# Nanobody mutations against an HTH arsR-type domain-containing protein

The target is the HTH arsR-type domain-containing protein from Marinitoga.

Target sequence: MDKYILISNIFKALSNPVRLKIIDIIHKKRCNVSKIIEELNLSQSNISQHLKVLEDAGLIKKTKKDNYVLCEIKYESILETIDNVDYIIEREIEFSRELMKK

Starting nanobody, numbered sequentially along the chain: QVQLVESGGGLVRPGGSLRLSCAASGSTDDIYVMGWYRQAPGKQRELVARITSGGVPQYADSVKGRFTISRDNAKNAVYLQMNSLKPEDTAVYYCNAGNLLGSLNSYWGQGTQVTVSS

All structures and effects on binding are computed, and none has been tested by experiment.

## 1. Position 99

The mutation N to Y at position 99, in CDR3, is predicted to strengthen binding. The starting nanobody has no reliable placement on the target, whereas this variant settles into one, with Y99 just grazing target K28. So light a contact does not explain the gain. The variant becomes the incumbent.

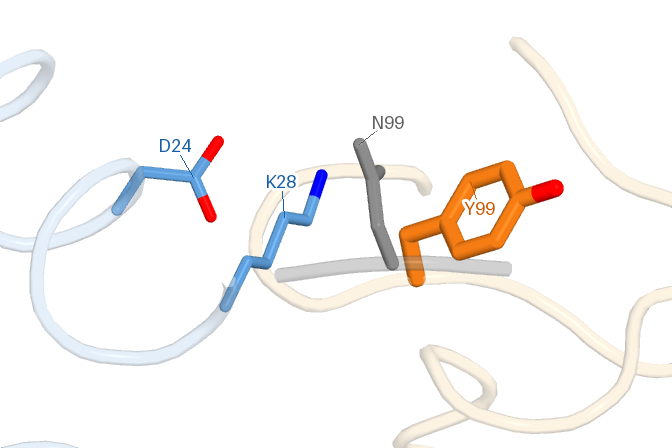
N to Y at position 99, with the old side chain in gray, the new one in orange, and target D24 and K28 in blue. Here and below, any dashes link polar atoms that lie close in one sampled model; a bond that most other predictions lack is treated as absent in the text.

## 2. Position 52

With T to H at position 52, in CDR2, predicted affinity decreases. The incumbent's T52 hydrogen-bonds to target E80 and rests against it, but the variant cannot be placed with confidence. A bulkier imidazole probably cannot reproduce the short reach of the threonine hydroxyl. T52 stays.

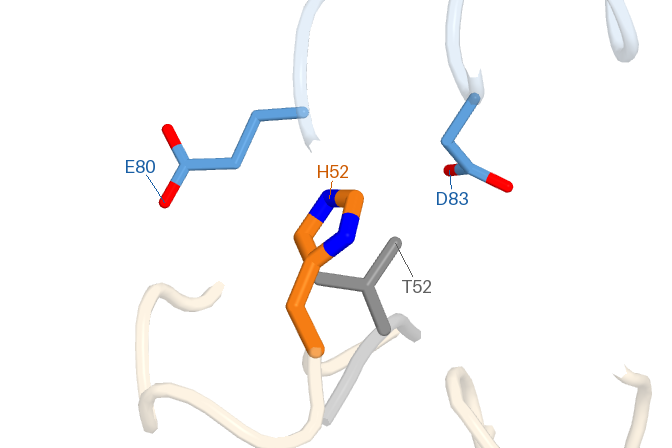
T to H at position 52, with target E80 and D83.

## 3. Positions 52, 99 and 103

Combining T to G at position 52, Y to T at position 99 and S to N at position 103 is computed to be unfavorable. In the incumbent's CDR3, S103 hydrogen-bonds to target D86 through backbone and side chain and lies against target E90. The variant also gives up the T52 hydroxyl and Y99 ring, so its uncertain pose has several possible causes. The incumbent stands.

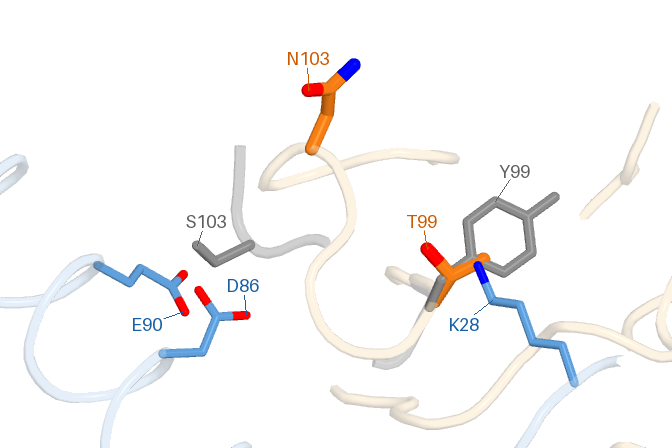
S to N at position 103 and Y to T at position 99, overlaid on the incumbent's pose, with target K28, D86 and E90.

## 4. Position 54

Changing G to R at position 54, in CDR2, is predicted to weaken binding. Binder G54 only brushes target E80. Arginine could in principle pair with that carboxylate, yet no dependable complex emerges. Its long side chain may fit poorly here despite the complementary charge, and the mutation is dropped.

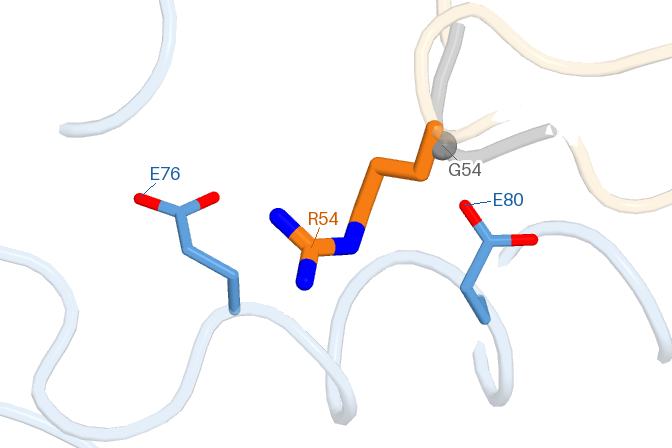
G to R at position 54, with target E76 and E80.

## 5. Positions 52, 99 and 103

This variant carries T to V at position 52, Y to R at position 99 and S to D at position 103. Predicted affinity decreases sharply, and the binding mode is unresolved. Valine resembles threonine in shape but lacks the hydroxyl that bonds to target E80. Aspartate may be repelled by target D86 and E90, and arginine by target K28. These effects cannot be separated, and nothing is kept.

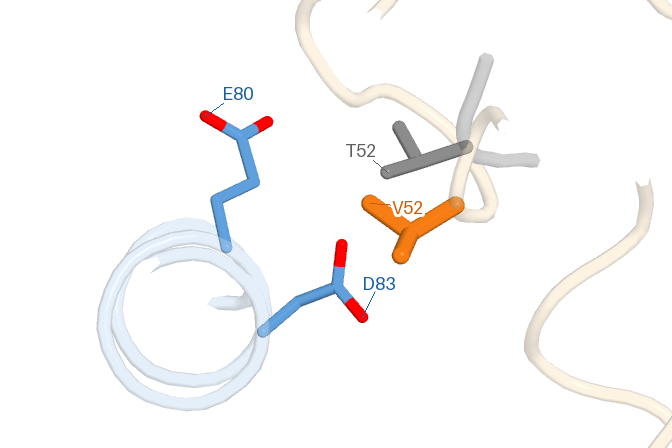
T to V at position 52, with target E80 and D83.

## 6. Positions 52, 99 and 100

Together, T to R at position 52, Y to W at position 99 and L to R at position 100 are computed to be strongly unfavorable. The incumbent's L100, in CDR3, nestles against target H27, L79 and D83. The variant has no convincing pose, perhaps because it puts a charge into this partly nonpolar patch while enlarging the other mutated side chains. It is set aside.

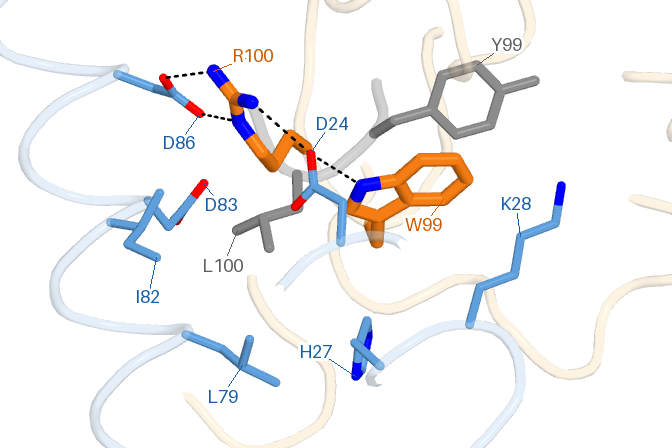
L to R at position 100 and Y to W at position 99, with target residues including H27, K28, L79 and D83.

## 7. Position 32

The mutation Y to H at position 32, in CDR1, is computed to be unfavorable. Binder Y32 lies across target H27, L79 and D83 and hydrogen-bonds to target E80. With histidine, the placement becomes doubtful. A smaller, more polar ring plausibly covers this surface less well, so the incumbent is unchanged.

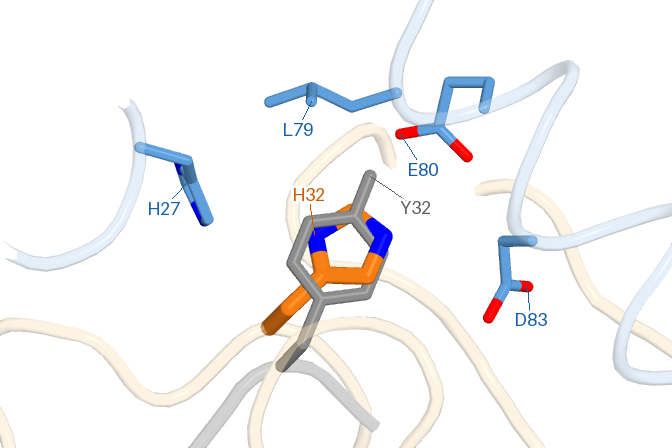
Y to H at position 32, with target H27, L79, E80 and D83.

## 8. Position 50

After R to W at position 50, in CDR2, predicted affinity decreases greatly. Binder R50 forms a salt bridge with target D83 and leans on target Y87. Tryptophan could meet the aromatic ring but offers no charge, and its bulk may also contribute to the loss of a defined pose. R50 is retained.

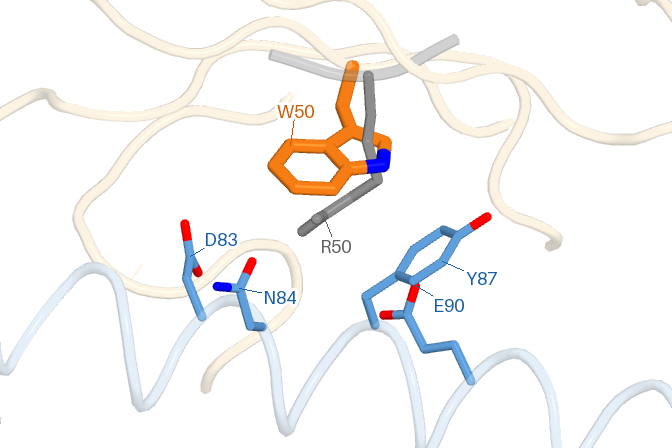
R to W at position 50, with target D83, N84, Y87 and E90.

## 9. Positions 30, 32 and 54

A variant with D to T at position 30, Y to R at position 32 and G to R at position 54 is predicted to weaken binding. The incumbent's D30, in CDR1, sits against target K28, while the variant's contacts cannot be assigned reliably. It removes the ring covering target H27 and L79 and repeats the R54 that is unfavorable alone. Added positive charge seems insufficient even beside acidic target residues, and the incumbent remains.

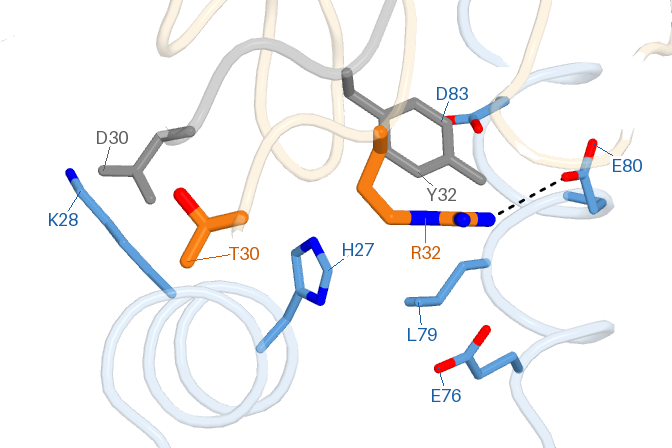
Y to R at position 32 and D to T at position 30, with target residues including H27, K28, L79 and E80.

## 10. Positions 32, 101 and 102

With Y to I at position 32, L to R at position 101 and G to S at position 102, predicted affinity decreases steeply. In the incumbent's CDR3, L101 contacts target I82 and D86, and the G102 backbone hydrogen-bonds to that same aspartate. The variant finds no clear pose and is discarded. Possible causes include the missing aromatic ring, a charge beside target I82 and a loop less flexible without glycine.

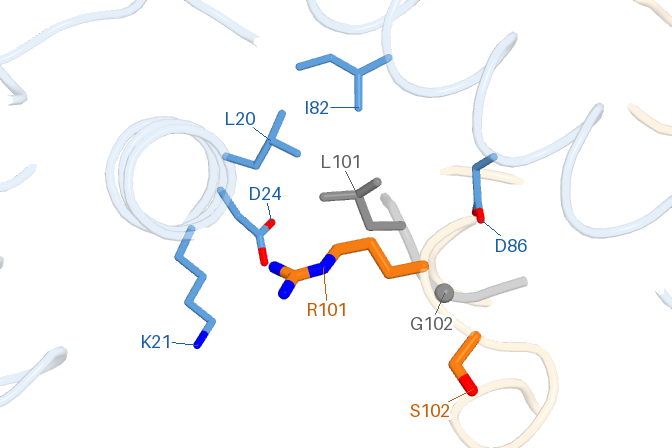
L to R at position 101 and G to S at position 102, overlaid on the incumbent's pose, with target residues including L20, I82 and D86.

## 11. Positions 58, 100 and 101

The set of Q to Y at position 58, L to Y at position 100 and L to N at position 101 is predicted to weaken binding substantially. Binder Q58, in CDR2, hydrogen-bonds to target N84 and rests on target Y87. No trustworthy pose remains once it and both leucines are replaced. Tyrosine may be too large at position 100, and asparagine too polar for target I82. None is carried forward.

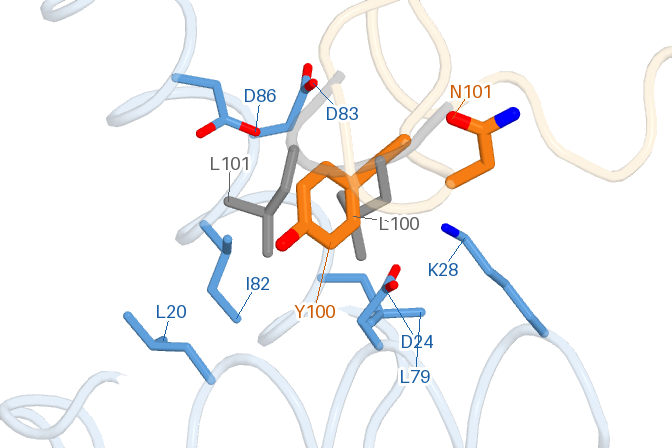
L to Y at position 100 and L to N at position 101, with target residues including L79, I82, D83 and D86.

## 12. Position 50

Changing R to K at position 50 is computed to be highly unfavorable. Lysine keeps the positive charge, yet the pose in which binder R50 meets target D83 and Y87 is no longer supported. Taken with the tryptophan variant, this suggests that the site depends on arginine's reach and flat, hydrogen-bonding guanidinium group. R50 again stays.

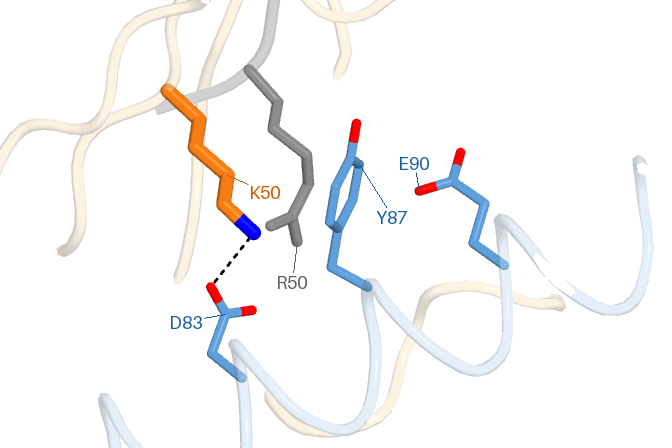
R to K at position 50, with target D83, Y87 and E90.

## 13. Positions 54, 58 and 98

This variant carries G to N at position 54, Q to R at position 58 and G to H at position 98. Predicted affinity increases. Where glycine only skims target E80, N54 presses against it and forms a hydrogen bond, and binder Y32 now packs there too. R58 preserves glutamine's bond to target N84 and contact with target Y87. In CDR3, H98 lightly touches target D83 and D86, whereas G98 has no lasting partner.

A short amide may suit position 54 better than arginine does, but no mutation is isolated here. All three pass into the new incumbent.

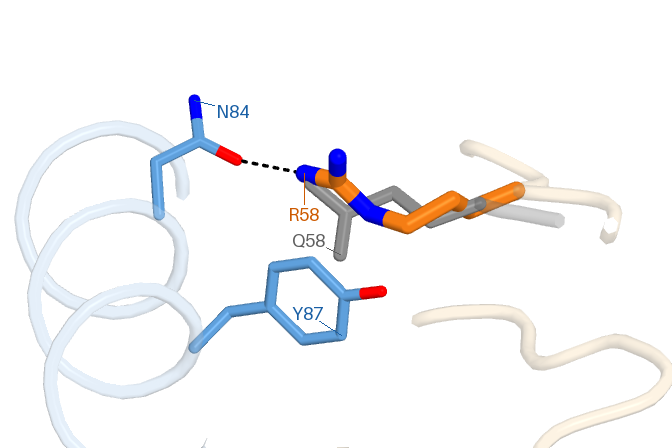
Q to R at position 58, with target N84 and Y87.

## 14. Positions 30, 32 and 100

Combining D to S at position 30, Y to L at position 32 and L to M at position 100 is predicted to weaken binding greatly. Binder S30 trades contact with target K28 for hydrogen bonding and packing with target H27. L32 still meets target L79 and D83 but loses H27 and E80. M100 keeps target I82 while shifting from target H27 and D83 to I23 and D24.

Elsewhere, binder S53, Y99 and L101 gain contacts with target E76, K28 and D86, respectively, while binder V56, L101 and L104 lose target E80, I82 and I93. The new interactions apparently cannot offset the lost aromatic and nonpolar packing. The incumbent holds.

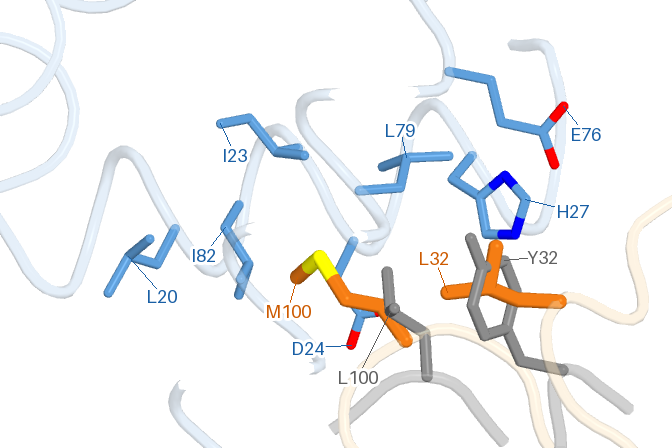
Y to L at position 32 and L to M at position 100, with target residues including I23, D24, H27, L79 and I82.

## 15. Positions 30, 32 and 53

Together, D to I at position 30, Y to F at position 32 and S to Y at position 53 are computed to be favorable. Binder I30 keeps the contact with target K28, adds a hydrogen bond between their backbones and reaches target R30. F32 gives up target E80 but still covers target H27, L79 and D83. In CDR2, Y53 lies against target H27, where serine has no persistent contact.

Binder D29 also gains packing with target K28 and K29 and a salt bridge to the latter, while binder L47 and R50 lose contact with target Y87. The hydroxyl at position 32 appears dispensable in this combination, though no single mutation can be credited. The variant becomes the incumbent.

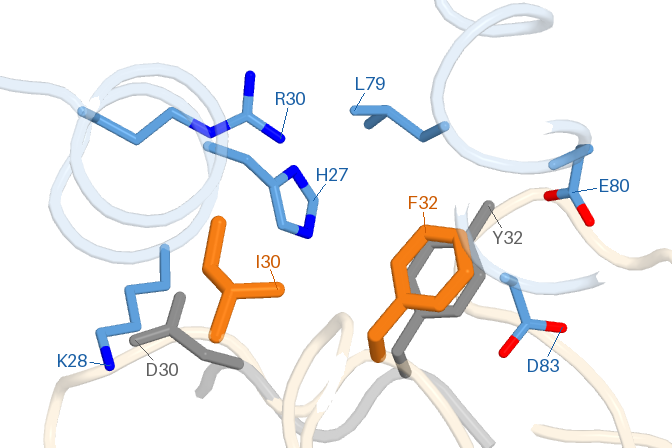
Y to F at position 32 and D to I at position 30, with target residues including H27, K28, R30, L79 and D83.

## 16. Position 101

With L to Y at position 101, predicted affinity decreases sharply. Leucine contacts target I82 and D86. Tyrosine keeps the former, loses the latter, meets target L20 and D24, and hydrogen-bonds to the L20 backbone. Meanwhile, binder L100 loses target L79, suggesting that the larger ring disturbs the loop's fit. L101 is retained.

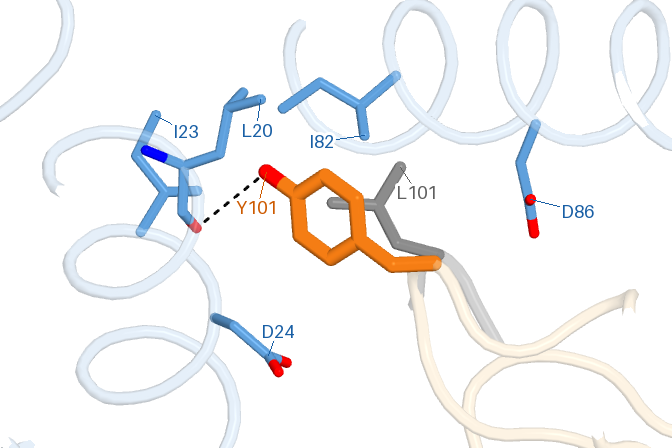
L to Y at position 101, with target L20, I23, D24, I82 and D86.

## The resulting design

Variant 15 is the best overall, with a confidently modeled interface and far stronger predicted binding than the start. Its new residues are I30, F32, Y53, N54, R58, H98 and Y99.

Final sequence: QVQLVESGGGLVRPGGSLRLSCAASGSTDIIFVMGWYRQAPGKQRELVARITYNGVPRYADSVKGRFTISRDNAKNAVYLQMNSLKPEDTAVYYCNAHYLLGSLNSYWGQGTQVTVSS

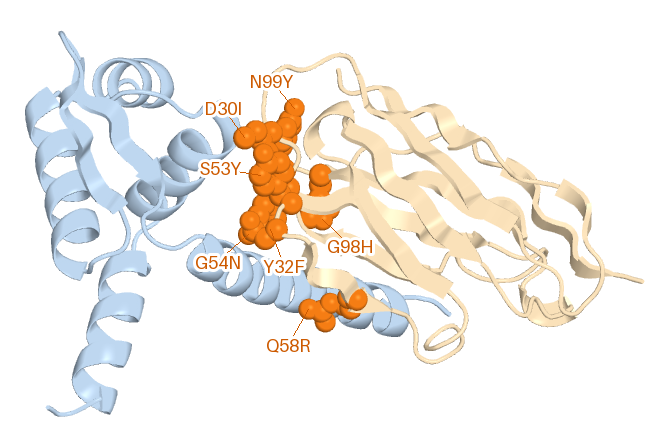
The whole final complex, with the target in pale blue, the binder in pale orange and side chains that differ from the start as orange spheres.

## What this target wants from a binder

The predictions favor a six-membered aromatic ring at binder position 32, over target H27, L79 and D83, and leucines at positions 100 and 101, around target L79 and I82. Polar partners line the same target helix: binder R50 pairs with target D83, T52 and N54 bond to target E80, R58 to target N84, and G102 and S103 to target D86.

Around this core, binder D29, I30, Y53 and Y99 engage the target stretch from H27 to R30. Binder L104 covers target E90 and I93, and framework Q44 bonds to target E98. Single mutations support the preferences at positions 32, 50, 52, 99 and 101, while the others rest mainly on combined variants or contacts alone.

The predictions disfavor lysine or tryptophan at position 50, histidine at 32 or 52, arginine at 54 and tyrosine at 101. Combinations that remove the ring at 32 or replace L100 also fare poorly. Although much of this surface is acidic, the models appear to reward side chains of fitting size and shape more than extra positive charge.